The target is the phenylpyruvate tautomerase PptA from Natranaerovirga, a member of the 4-oxalocrotonate tautomerase family. The site is mostly loop, rich in lysines, and bordered by helix and a little strand.

Target sequence: MPLISSYVSTSLDEQKKETLKTEFGKIITTIPGKTEKSLMLTFQDNISTYFRGDQTDCSYLEVKLFGSADKEYKAQLVEKLTACVASNCNIPSENIYITVSEIFDWSSNGQLLEKK

Starting binder, a 63-residue miniprotein: NNSSEEEREQKIAQLRETLEMIETLLAQLDQVDFEFERKDVIESIRDSIKEFPRLVKELAALQ

All structures and binding effects here come from computation, not measurement. Each step mutates the incumbent, the best design so far, and is judged against it. Mutated positions belong to the binder, and the residues they touch belong to the target.

We begin with E to D at position 17, Q to N at 28, Q to K at 31 and V to T at 41. E17 pairs with target K26, Q28 hydrogen-bonds to the T29 and G33 backbone, Q31 bonds to Y73, and V41 rests on G33. The change seems to help in the model, and this becomes the incumbent. D17 keeps the salt bridge, N28 keeps the T29 bond, K31 adds packing against Y73, and T41 makes little contact. No single mutation can take the credit.

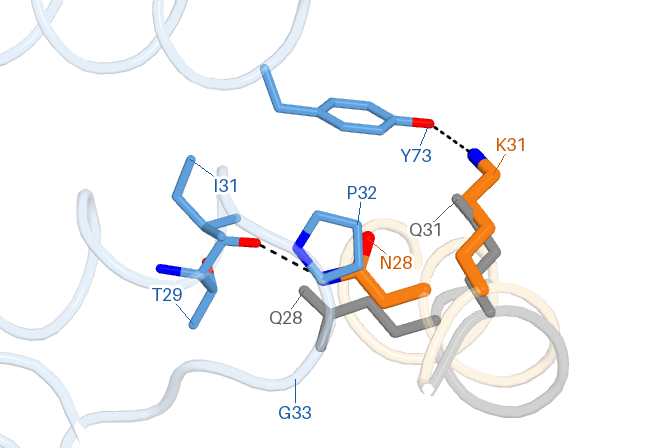
Q to N at 28 and Q to K at 31 near target T29, P32 and Y73, with old side chains gray, new ones orange and target residues blue. Dashes in these pictures mark polar contacts in a single prediction; the text counts only contacts that most of the models share.

Next come S to D at position 44, which grazes T35 and K37, and D to E at 47, which pairs with K37. Predicted engagement of the target wanes sharply. D44 sits against T35 and E47 keeps the salt bridge, so the contacts don't explain the loss.

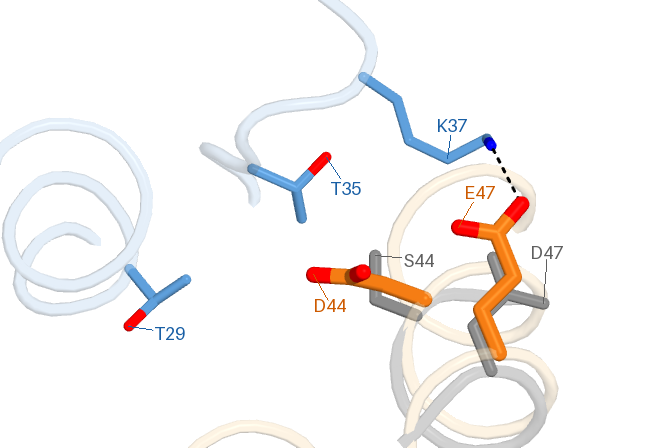
S to D at 44 and D to E at 47, with target T35 and K37.

Step three makes F to Y at position 34, nestled against F66, K115 and K116, and D to E at 40, which leans on K37. Predicted affinity improves, and both mutations carry forward. Y34 keeps the ring's contacts and adds G67, while the longer E40 reaches a hydrogen bond with S38. Either could be responsible.

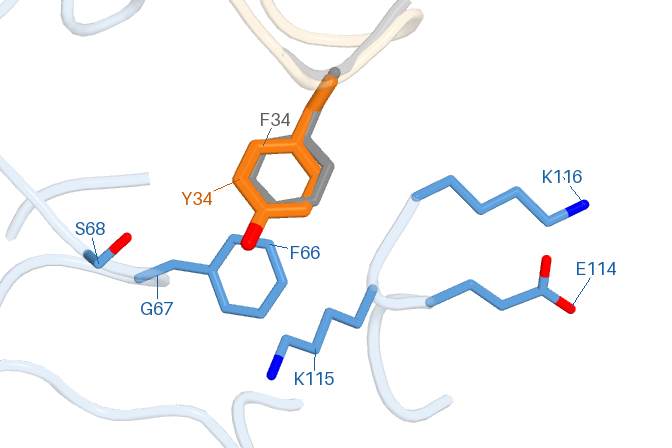
F to Y at 34, among target F66, G67, K115 and K116.

Now we try T to S at position 24, N to M at 28 and F to W at 36. T24 brushes T29, N28 bonds to its backbone, and F36 lies on M1, F66 and L113. The modelled change seems to hurt badly. W36 keeps the same neighbors, but M28 gives up the backbone bond, and the binder's E37 loses its own to M1. Those polar losses may be the cost.

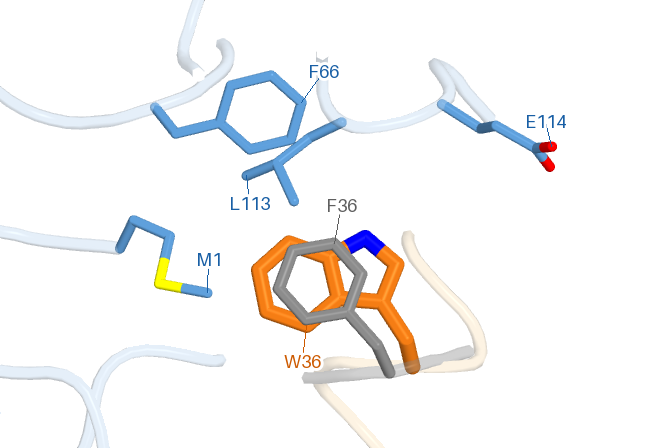
F to W at 36, beside target M1, F66 and L113.

Step five is D to L at position 17, L to R at 25 and V to A at 32, which touch K26, T29 and G33 respectively. Computed engagement falls steeply, and the binder cannot be placed reliably. Leucine cannot form the K26 salt bridge, and arginine brings positive charge toward a lysine-rich surface, but these are only suspects.

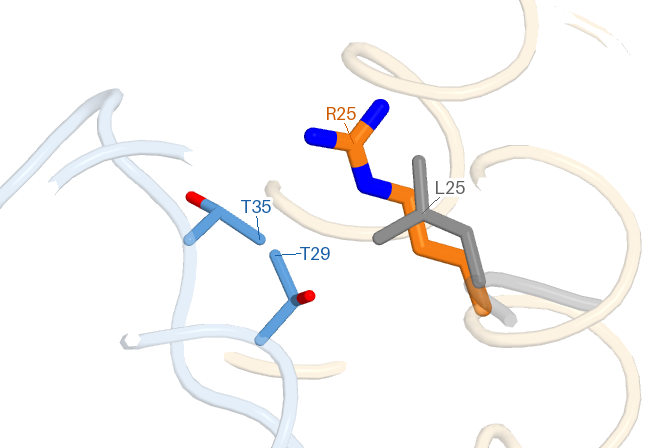
L to R at 25, near target T29 and T35.

Then come M to S at position 21, D to L at 33 and F to I at 36. M21 covers K26 and T29, D33 skims K116, and F36 occupies its hydrophobic patch. Predicted affinity is much reduced. With no trustworthy binding geometry, I can't apportion the blame.

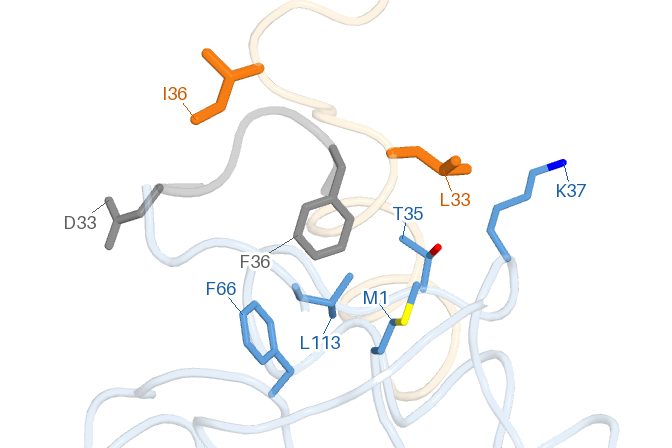
F to I at 36 and D to L at 33, overlaid on the earlier design's pose, with target M1, F66 and L113.

Step seven pairs D to E at position 33, near K116, with E to Q at 37, which bonds to the M1 backbone and forms a salt bridge with K34. The change seems to hurt the prediction greatly. E33 remains peripheral, and Q37 keeps only contact with G33. Removing the charge opposite target K34 is the likelier cause.

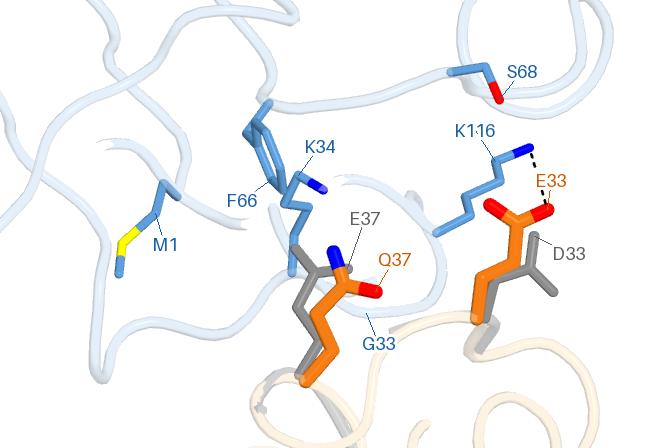
E to Q at 37 and D to E at 33, with target M1, K34 and K116.

Next are D to Q at position 33 and T to H at 41, where the old residues only graze K116 and the G33/T35 loop, respectively. Modelled engagement weakens greatly. Q33 gains a hydrogen bond to S68 and H41 presses on G33 and T35, but the binder's S44 comes off T35. Perhaps the bulky ring props the helix away.

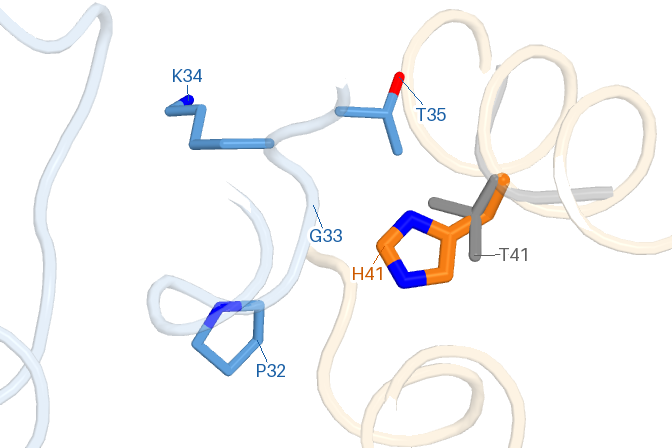
T to H at 41, against target G33 and T35.

Step nine makes D to K at position 33, F to N at 36 and E to D at 37. These replace the light touch on K116, the packing on M1, F66 and L113, and the acid serving M1 and K34. Affinity is predicted to improve, and this is the new incumbent. K33 bonds to S68 and pairs with D70, D37 keeps the K34 bridge, and the binder's Y34 now hydrogen-bonds to S68. N36 hardly touches the target, so the new polar network plausibly outweighs the lost aromatic packing.

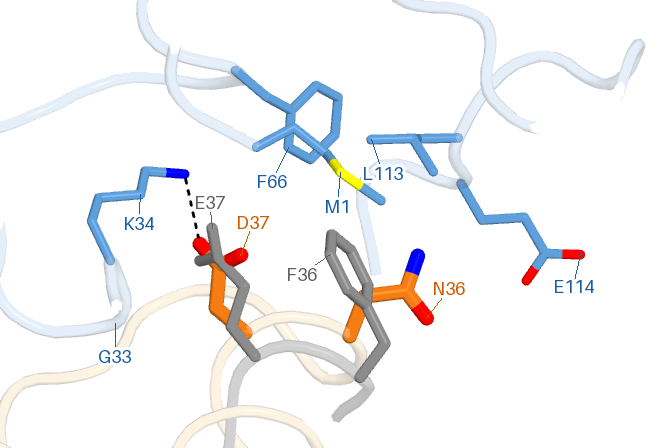
E to D at 37 and F to N at 36, with target M1, K34, F66 and L113.

Now come V to D at position 32, K to F at 33, Y to M at 34 and E to Q at 40. V32 rests on P32 and G33, K33 and Y34 hold S68, and E40 now bonds to T35 and S38. The computed change seems very harmful, leaving no dependable pose. Neither F33 nor M34 can supply the old side-chain hydrogen bonds, which may be part of it.

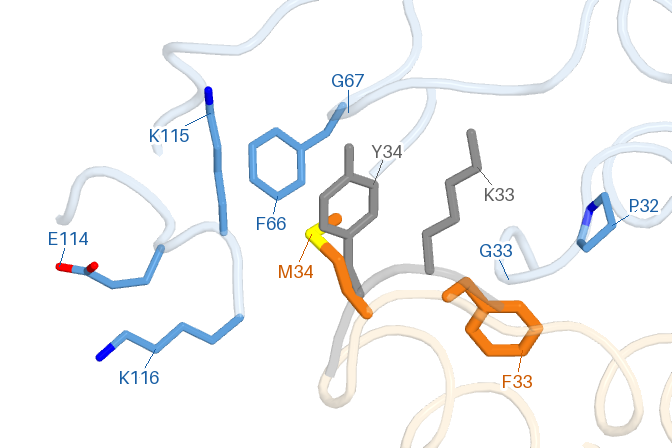
Y to M at 34 and K to F at 33, near target F66, G67 and K116.

Step eleven is K to Y at position 33, Y to F at 34, E to A at 35 and D to W at 37. The old residues bond to S68 and D70, to S68, to the K116 backbone, and to K34, respectively. Predicted engagement drops heavily. Y33 and A35 make no lasting contact, F34 retains only K115 and K116, and W37 lies on G33 and F66. Packing apparently cannot replace these polar links.

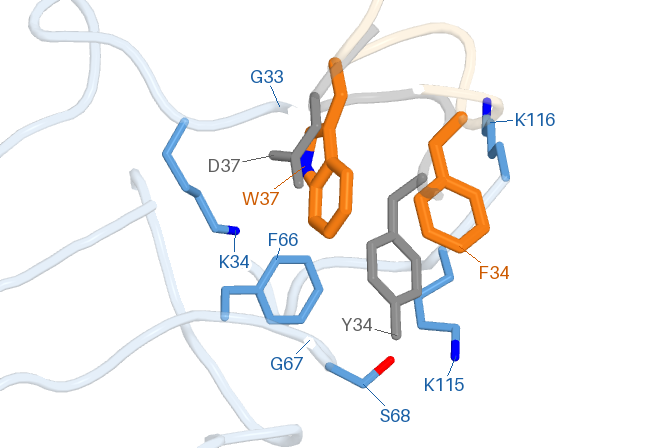
D to W at 37 and Y to F at 34, with target G33, K34, F66 and S68.

Next we make N to G at position 1, away from the interface, and S to A at 44, which bonds to T35. Predicted affinity is about unchanged, so the incumbent stays. A44 packs against T35 and K37, suggesting the hydroxyl is dispensable.

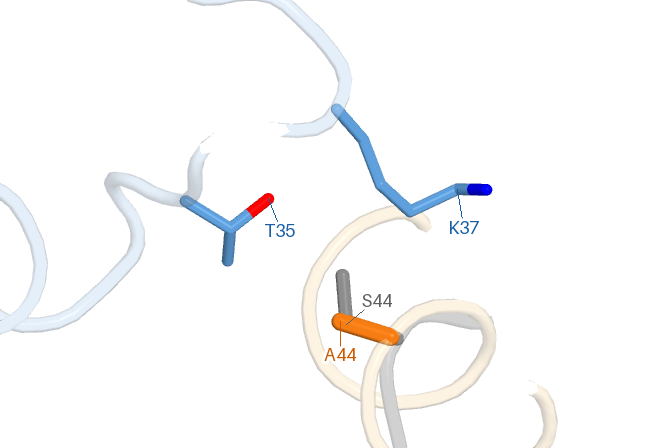
S to A at 44, beside target T35 and K37.

Step thirteen combines L to I at position 15, which has no stable contact, and M to V at 21, lying across K26 and T29. The modelled change seems to do little, and is not kept. V21 only brushes K26, but the binder's T24 settles onto T29, perhaps compensating.

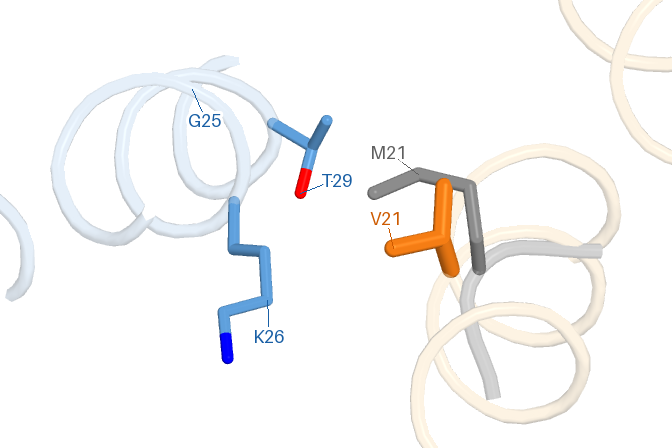
M to V at 21, near target K26 and T29.

Then come D to T at position 17, N to G at 36 and E to P at 43. D17 pairs with K26, N36 skims L113 and E114, and E43 leans on K37. Expected engagement declines sharply. T17 touches K26 without a salt bridge, and the binder's E40 loses bonds to T35 and S38. Glycine and proline both disfavor helices, and may unsettle the one carrying E40.

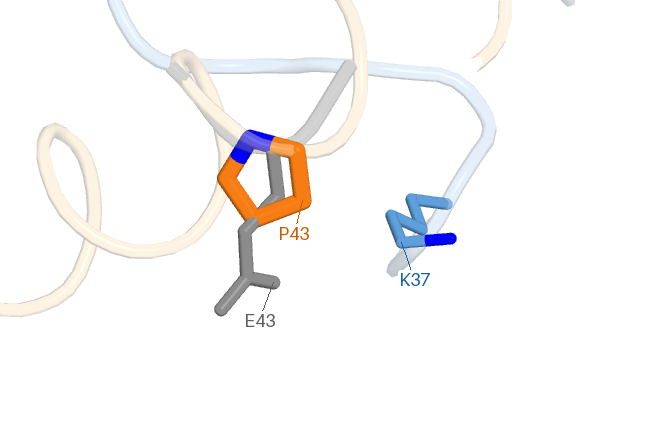
E to P at 43, beside target K37.

Step fifteen revisits M to V at position 21, over K26 and T29, with S to N at 48, which has no regular partner. Computed affinity is essentially the same, and the incumbent stands. N48 finds no partner either, and T24 again meets T29. Methionine's full reach looks unnecessary.

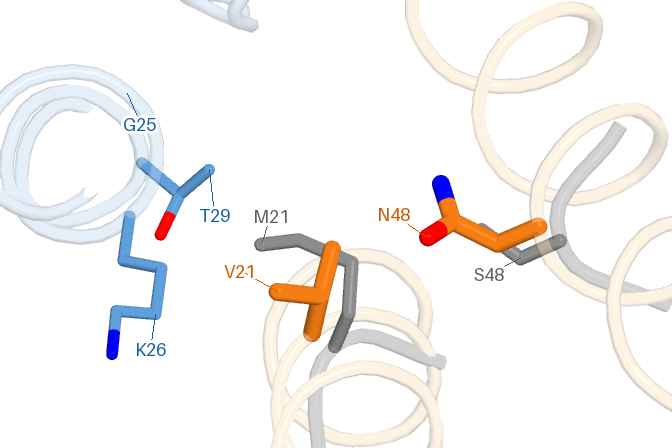
M to V at 21 and S to N at 48, with target K26 and T29.

Now we try T to D at position 24, Y to K at 34, E to Y at 40 and D to E at 47. T24 grazes T29, Y34 spans F66, S68 and the terminal lysines, E40 grips T35 and S38, and D47 pairs with K37. The change seems to hurt severely in the prediction, and no credible complex emerges. Replacing two well-connected residues is a likely cause, especially with a lysine facing target K115 and K116.

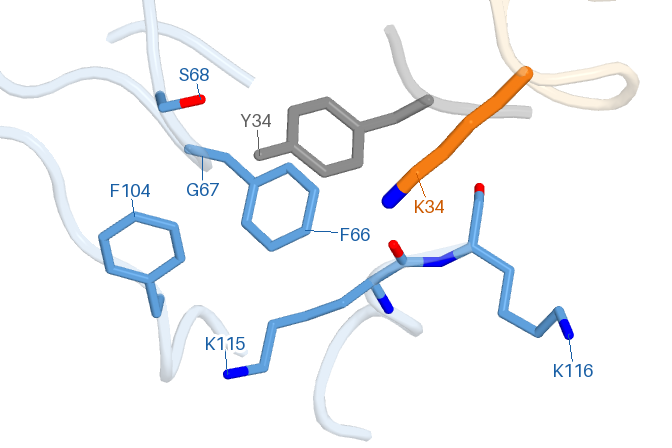
Y to K at 34, overlaid on the earlier design's pose, with target F66, S68, K115 and K116.

Step seventeen makes S to R at position 4, off the interface, L to N at 25, which brushes T29 and T35, and S to A at 44, bonded to T35. Predicted engagement persists much as before, and nothing is carried forward. R4 stays clear, N25 remains marginal, and A44 again packs on T35 and K37. These substitutions appear tolerated.

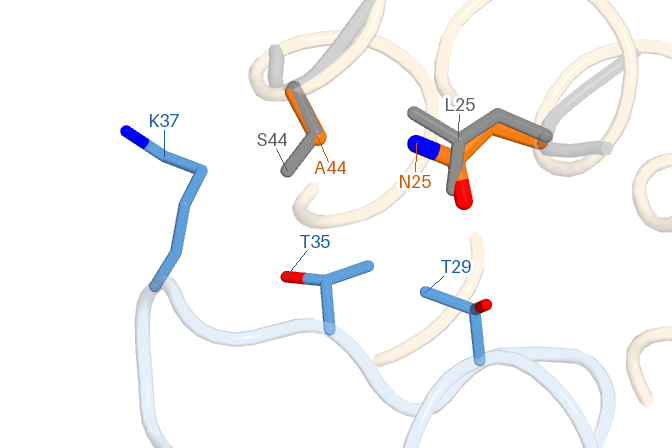
S to A at 44 and L to N at 25, with target T29, T35 and K37.

The best design is the one from step nine, which includes the mutations of steps one and three. It is predicted to bind far better than the start, with a confidently modelled interface.

Final sequence: NNSSEEEREQKIAQLRDTLEMIETLLANLDKVKYENDRKETIESIRDSIKEFPRLVKELAALQ

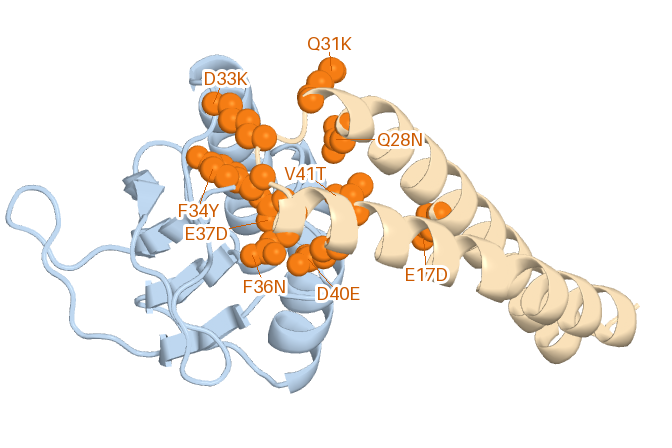
The final complex, target pale blue and binder pale orange, with side chains that differ from the start as orange spheres.

The predictions favor a binder that meets the target's lysines with acids: D17 for K26, D37 for K34 and D47 for K37. They favor lysine at binder position 33 for target S68 and D70, and tyrosine at 34, which both packs on F66, K115 and K116 and bonds to S68. Binder N28 and E40 supply hydrogen bonds to the target backbone at T29, T35 and S38. Valine is tolerated at 21, asparagine at 25 and alanine at 44, and 36 need not be aromatic.

Since the mutations came in groups, the warnings are provisional. The predictions argue against removing the charge at 17 or 37, replacing the polar side chains at 28, 33, 34 or 40 with largely hydrophobic ones, adding bulk at 41, combining aspartate at 44 with glutamate at 47, and putting glycine or proline into the second helix.